The target is a cupin type-2 domain-containing protein from Actinomycetes.

Target sequence: MDKKSLTAVARQQLKLAATASSGRSSQTIYGGHAQSLRQTVVALTEGQSLAEHDNLGDATIYVLSGTLVLISGANEWKGSAGDLIVVPKARHSVKATEDVVFLLTVAK

Starting nanobody, numbered sequentially rather than by an antibody scheme: QLQLVESGGGLVQAGGSMRLSCAASRNTDLDLVGWHRQAPGKQRELVAKIDDGKISYADSVKGRFTISRDNTKNTVYLQMNSLKVEDTAVYYCAAVNTSLLKAYWGQGTQVTVSS

Folding the sequences together gives this model.
Amino acid sequence: MDKKSLTAVARQQLKLAATASSGRSSQTIYGGHAQSLRQTVVALTEGQSLAEHDNLGDATIYVLSGTLVLISGANEWKGSAGDLIVVPKARHSVKATEDVVFLLTVAK
Amino acid sequence: QLQLVESGGGLVQAGGSMRLSCAASRNTDLDLVGWHRQAPGKQRELVAKIDDGKISYADSVKGRFTISRDNTKNTVYLQMNSLKVEDTAVYYCAAVNTSLLKAYWGQGTQVTVSS
């Protein structure tokens, strides 16, 4: 039985992203090989991107702080703190339009 | 709104010393402060940081560089001694306010070490 503070994780991940050469960091806070649900806190410094392949399952992005844009083909979905974005099944990428921390949830 | 302004860069001969300064434009809580550098054709790398009072250095600069902080002046320093040609890079000051979840970067200052 465990409780995680998303606030504390977000603070730590931003510090790690700011010191990483890639400008990115993540921490999976729930889920492993045997679990069907995975939740990961991701931090990106401004201008950094995550490329993603096609999703294998349902996914959402909940923005904890900052702003991002989700890009799939010609479509863009902007997100800011408090927004929940339903990730399209098609190939997509995420770009930080300012320093951003978000919770990625995937159901396989 | 918070600005980080670096100063102190320039040209120096190998074996020499140089001190970089980074002034924050506002008095605010910065949980992490540090210096990064980017040499031509290389990725930006962490040089030194103060993370909630804990100091750490990249292996390549240990014993030669010293990071310090004067909270009364909102200024972070990097003292660079025994400089090598390999230390040539643009040096960036960086800071994080974790309460606001914001990272800040200076515009960078060039350090050039000649043989």

All structures and binding outcomes here are computed predictions, not laboratory measurements.

## Mutant 1: Ser99→Ala

Would Ser99→Ala, in the binder's CDR3 loop, make a stronger or a weaker candidate?

Result: Neither; predicted binding is about the same. Serine and alanine both only graze target Arg11, so the hydroxyl seems to add little. The starting design remains the reference, meaning the best design so far and the base for the next mutation.

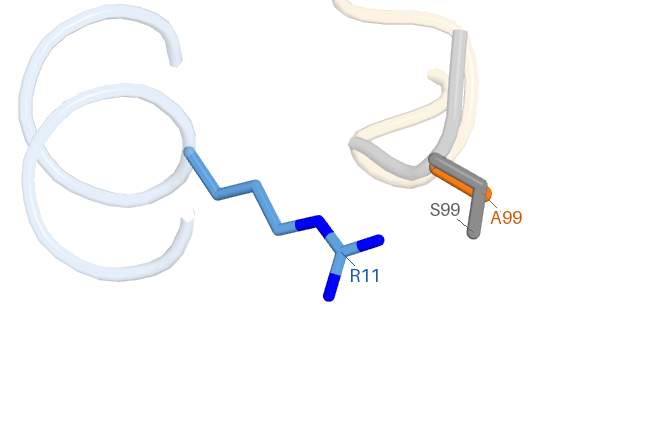
Ser99→Ala beside target Arg11, with the old side chain gray, the new one orange and the target blue. These views use one predicted model apiece and draw its polar contacts as dashes; some don't hold up in repeat predictions, and the text doesn't count them.

## Mutant 2: Thr98→Ser

Will the target be bound less tightly after Thr98→Ser in CDR3?

Result: No, about as tightly, the prediction says. Serine still rests against target Arg11 but loses threonine's backbone hydrogen bond to it and its packing with target Lys15. A new salt bridge from binder Asp31 to that lysine may compensate. The reference stands.

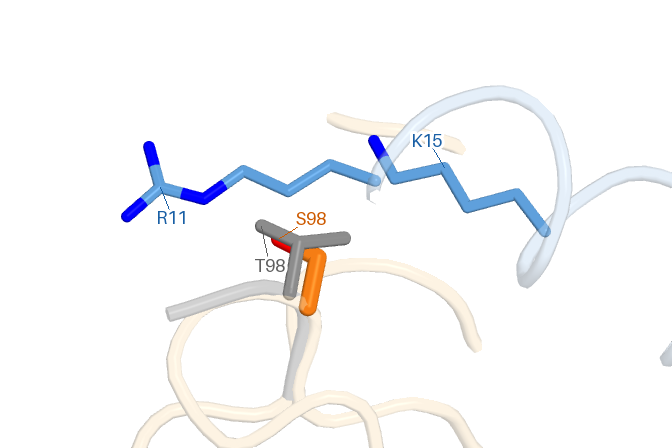
Thr98→Ser with target Arg11 and Lys15.

## Mutant 3: Leu100→Glu

Is predicted binding preserved, improved or reduced following Leu100→Glu in CDR3?

Result: Improved. The contacts do not explain why: both residues only brush target Ser65, and binder Thr98 loses its backbone hydrogen bond to target Arg11. Perhaps a charged side chain suits this peripheral spot better than a greasy one. This mutant becomes the reference.

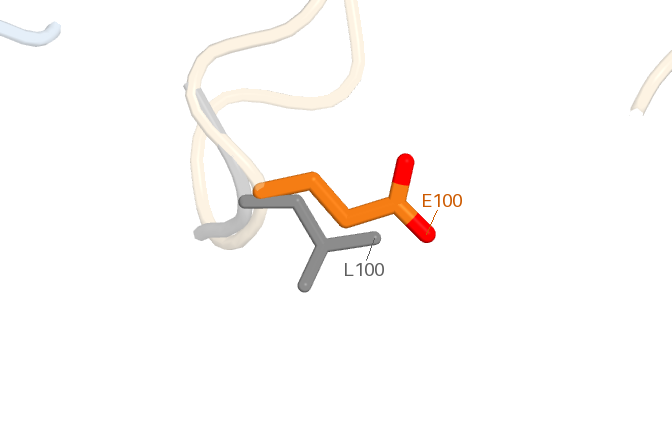
Leu100→Glu, with no target residue close enough to draw.

## Mutant 4: Ala103→Trp

Is the CDR3 mutant Ala103→Trp worse at binding than the reference?

Result: Yes, it is predicted to be worse. Alanine makes a backbone hydrogen bond to target Asp99, whereas the tryptophan mutant cannot be placed reliably on the target. The large ring may not fit here, and the mutation is dropped.

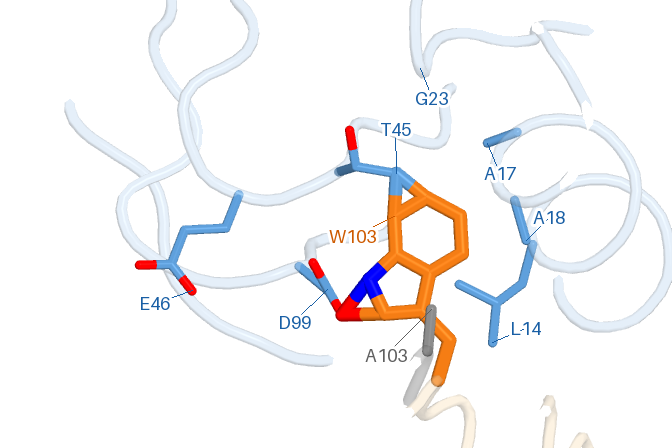
Ala103→Trp among target residues including Leu14, Ala18, Thr45 and Asp99.

## Mutant 5: Ala103→Ser

In which direction does Ala103→Ser push predicted binding?

Result: Sharply upward. Serine keeps the backbone hydrogen bond to Asp99, in a target loop, and adds a side-chain hydrogen bond to the same residue. A small hydroxyl donor is a natural partner for aspartate, which probably explains the gain. Ser103 joins Glu100 in the reference.

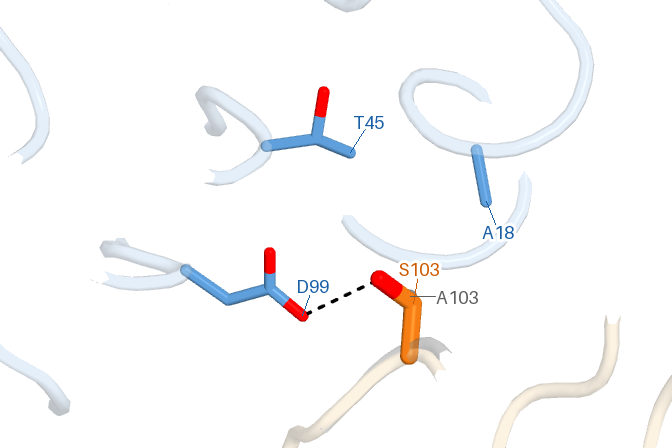
Ala103→Ser with target Ala18, Thr45 and Asp99.

## Mutant 6: Lys102→Tyr

Would Lys102→Tyr in CDR3 give a stronger or a weaker binder?

Result: Much weaker, by prediction. Lysine makes only glancing contact with target Leu14 and Asp99, yet tyrosine leaves the complex without a trustworthy arrangement. Losing a positive charge near that aspartate may matter. Lys102 stays.

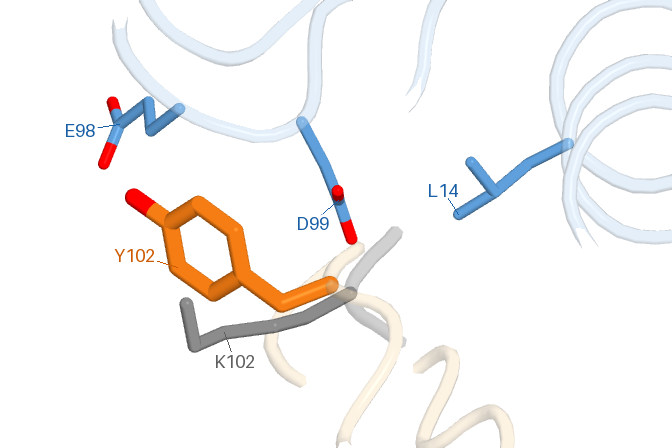
Lys102→Tyr, overlaid on the reference pose, with target Leu14, Glu98 and Asp99.

## Mutant 7: Ser99→Ala

With Glu100 and Ser103 now in the binder, will Ser99→Ala loosen its hold?

Result: No, the modelled hold is about equal. Once again, either residue only skims target Arg11, and serine is kept.

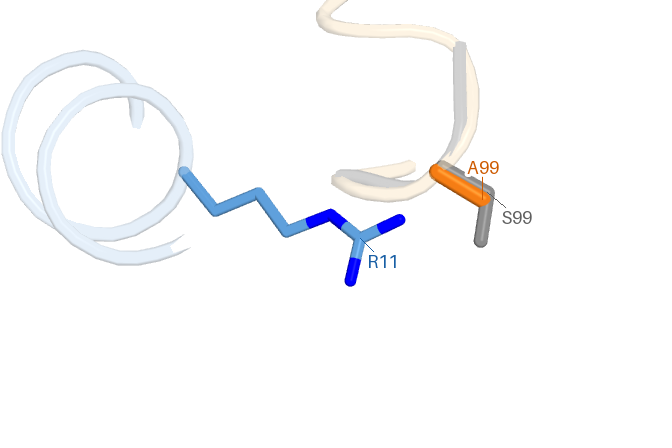
Ser99→Ala next to target Arg11.

## Mutant 8: Leu101→Lys

Does Leu101→Lys in CDR3 preserve, improve or reduce expected binding?

Result: It greatly reduces it. Leucine nestles against Ala10, Arg11 and Leu14 on a target helix and Ser65 on a target strand. Lysine keeps only the Ser65 contact, and binder Asp51 stops packing against target Lys15. This patch appears to need a hydrophobic side chain, and Leu101 remains.

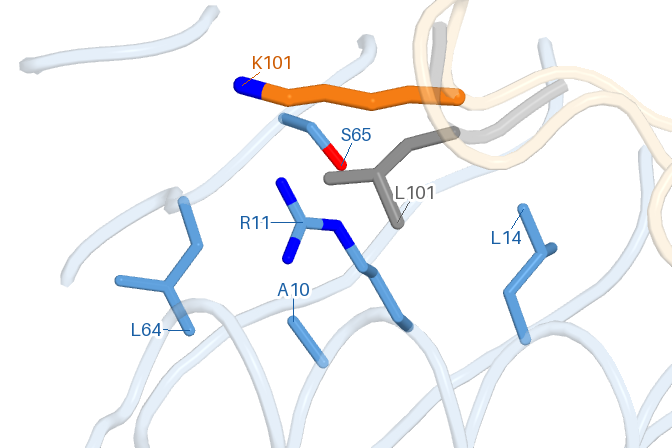
Leu101→Lys with target Ala10, Arg11, Leu14, Leu64 and Ser65.

## Mutant 9: Val96→Trp

Does Val96→Trp in CDR3 bind worse than the reference?

Result: Yes, far worse in the prediction. Valine lies against target Leu14 and Lys15, while tryptophan yields no dependable binding mode. There is probably too little room beside the helix for an indole ring. Valine is retained.

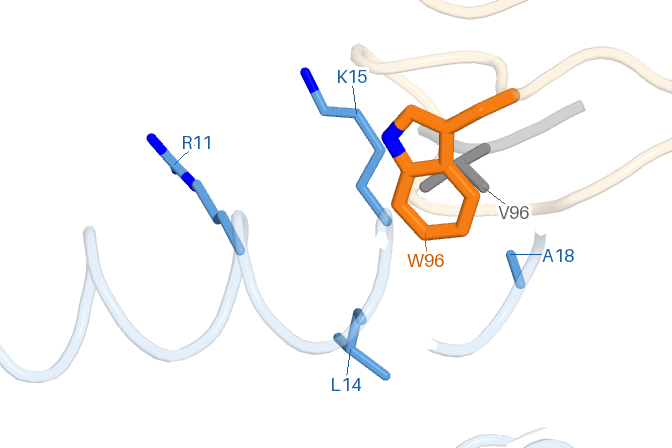
Val96→Trp with target Arg11, Leu14, Lys15 and Ala18.

## Mutant 10: Lys102→His

Which way does Lys102→His move computed binding?

Result: Steeply downward. Histidine sits at the fringe of target Leu14 and Asp99 just as lysine does, so the contacts leave the drop unexplained. Histidine and tyrosine are both mostly uncharged rings, which suggests that lysine's charge or flexibility matters. The reference is unchanged.

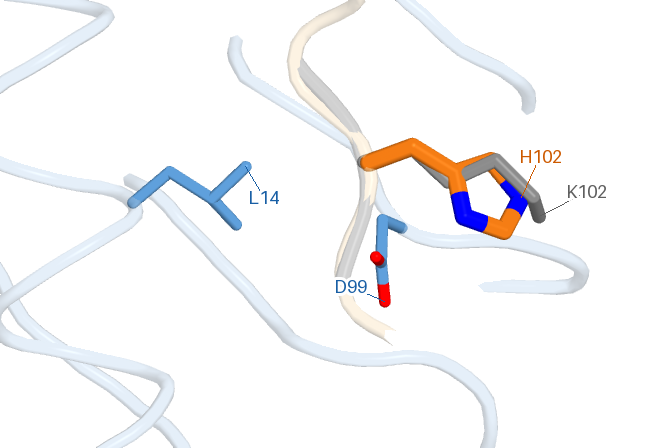
Lys102→His with target Leu14 and Asp99.

## Mutant 11: Leu32→Met

Would Leu32→Met, in CDR1, strengthen or weaken the candidate?

Result: Neither; it is predicted to be roughly equivalent. Both side chains lean on target Lys15 and Thr19, and methionine, similarly sized and hydrophobic, seems to do the same job. The reference keeps leucine.

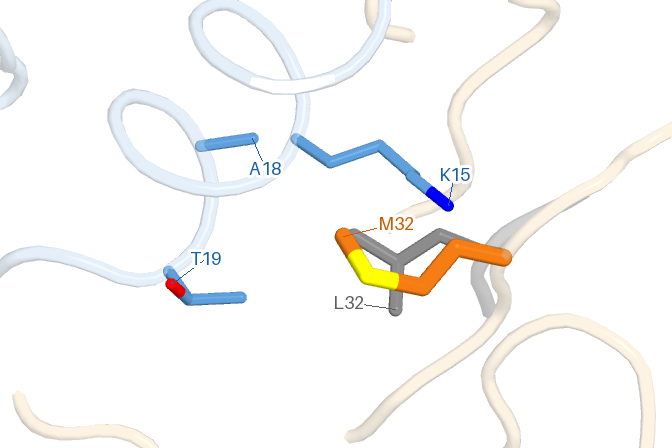
Leu32→Met with target Lys15, Ala18 and Thr19.

## Mutant 12: Thr98→Trp

Will the target be held less tightly after Thr98→Trp?

Result: Yes, far less tightly, as modelled. Threonine fits against target Arg11 and Lys15, but with tryptophan the nanobody's placement becomes uncertain. Crowding against the helix is a likely cause, and the mutation is discarded.

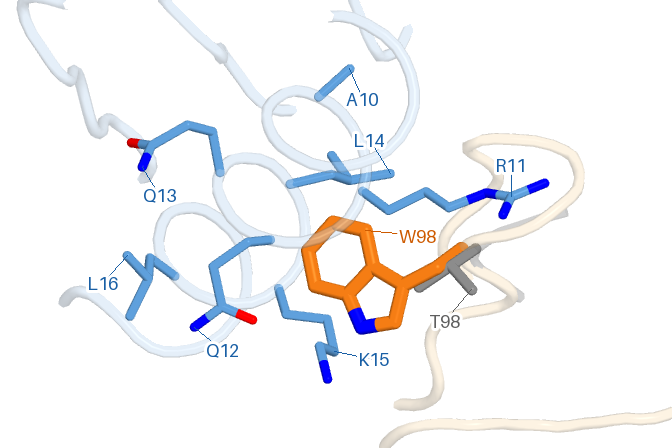
Thr98→Trp, overlaid on the reference pose, with target residues Ala10 through Leu16.

## Mutant 13: Ser103→Tyr

Is predicted binding maintained, raised or lowered by Ser103→Tyr?

Result: Lowered, by a lot. Serine hydrogen-bonds to target Asp99, whereas tyrosine gives no convincing complex despite having its own hydroxyl. Together with the tryptophan result, this points to a size limit. Ser103 stays.

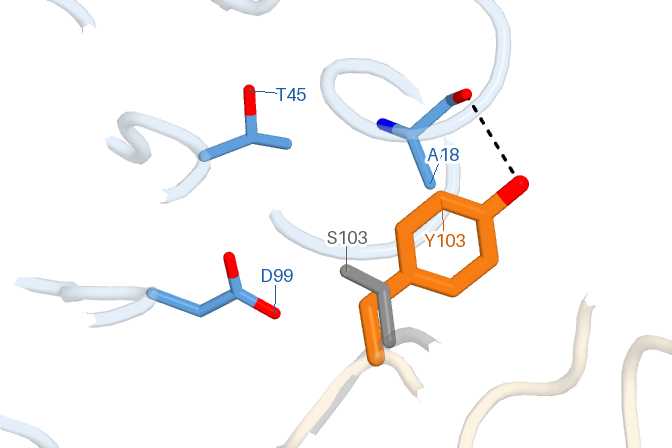
Ser103→Tyr with target Ala18, Thr45 and Asp99.

## Mutant 14: Thr98→Tyr

Is Thr98→Tyr a poorer binder than the reference?

Result: Yes, it is expected to be much poorer. Threonine's packing with target Arg11 and Lys15 gives way to an unreliable pose, again suggesting that an aromatic ring is too large here. The reference holds.

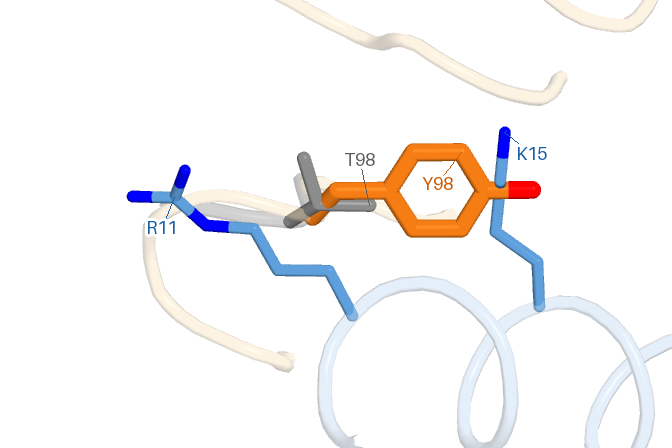
Thr98→Tyr, overlaid on the reference pose, with target Arg11 and Lys15.

## Mutant 15: Leu32→Tyr

In which direction does Leu32→Tyr shift modelled binding?

Result: Far downward. Tyrosine still meets target Thr19 but loses leucine's contact with target Lys15, and binder framework residue Leu46 no longer packs against Thr19. The rigid ring may disturb a fit that flexible methionine preserves. Leucine is kept.

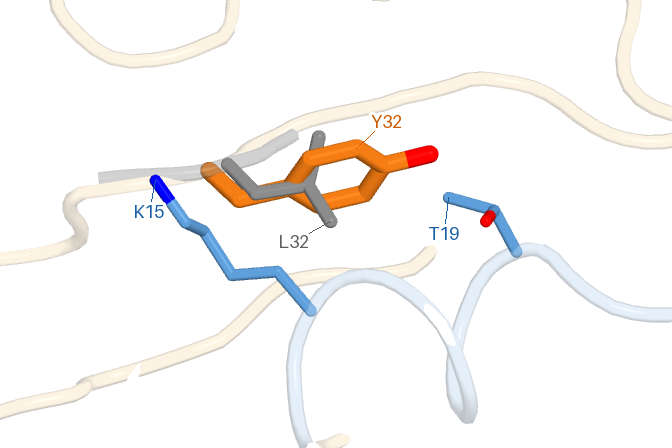
Leu32→Tyr with target Lys15 and Thr19.

## Mutant 16: Thr98→Ala

Would Thr98→Ala be a stronger or a weaker candidate?

Result: Neither; the prediction is about level. Alanine keeps the packing with target Arg11 and gives up that with target Lys15. Given the serine, tryptophan and tyrosine results, staying small seems to matter more here than threonine's particular contacts. The mutation is not carried forward.

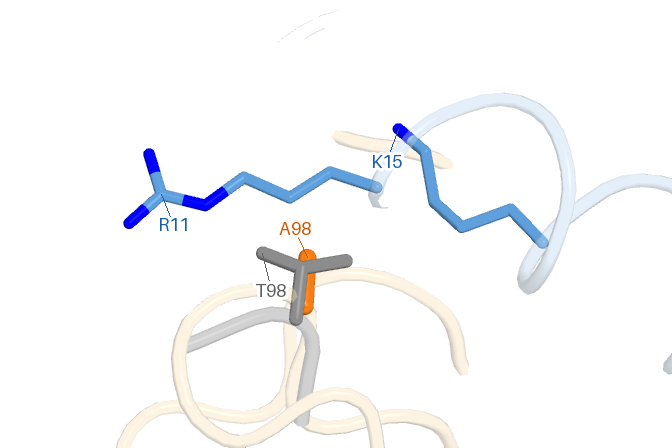
Thr98→Ala with target Arg11 and Lys15.

## What this target wants

The best design combines Leu100→Glu and Ala103→Ser. It is predicted to bind far better than the starting nanobody, with moderate confidence in the modelled interface.

Final sequence: QLQLVESGGGLVQAGGSMRLSCAASRNTDLDLVGWHRQAPGKQRELVAKIDDGKISYADSVKGRFTISRDNTKNTVYLQMNSLKVEDTAVYYCAAVNTSELKSYWGQGTQVTVSS

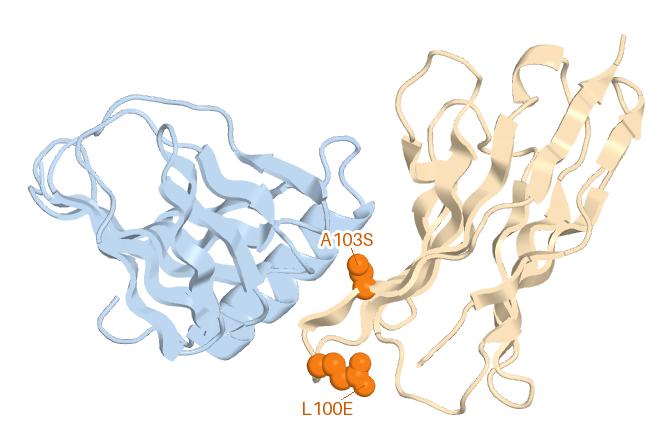
The final complex, with the target pale blue, the binder pale orange and the changed side chains, Glu100 and Ser103, as orange spheres.

The predictions favor aliphatic side chains along the target's helical face from Ala10 to Thr19. Binder Leu101, Val96 and Leu32 supply them, with methionine an acceptable alternative at 32. Around these, framework His36 and Leu46 rest against target Thr19, while CDR2 Asp51 and Asp52 form salt bridges with target Lys15, though no mutant tests those positions.

Near target Asp99, the predictions favor a small hydrogen-bond donor at binder position 103 and lysine at 102. Glutamate does better than leucine at 100, for reasons the contacts leave open. Binder position 98 accepts threonine, serine or alanine, and 99 accepts serine or alanine.

The changes to avoid are lysine in place of Leu101 and aromatic rings at binder positions 32, 96, 98, 102 and 103, where every ring tried lowers predicted binding.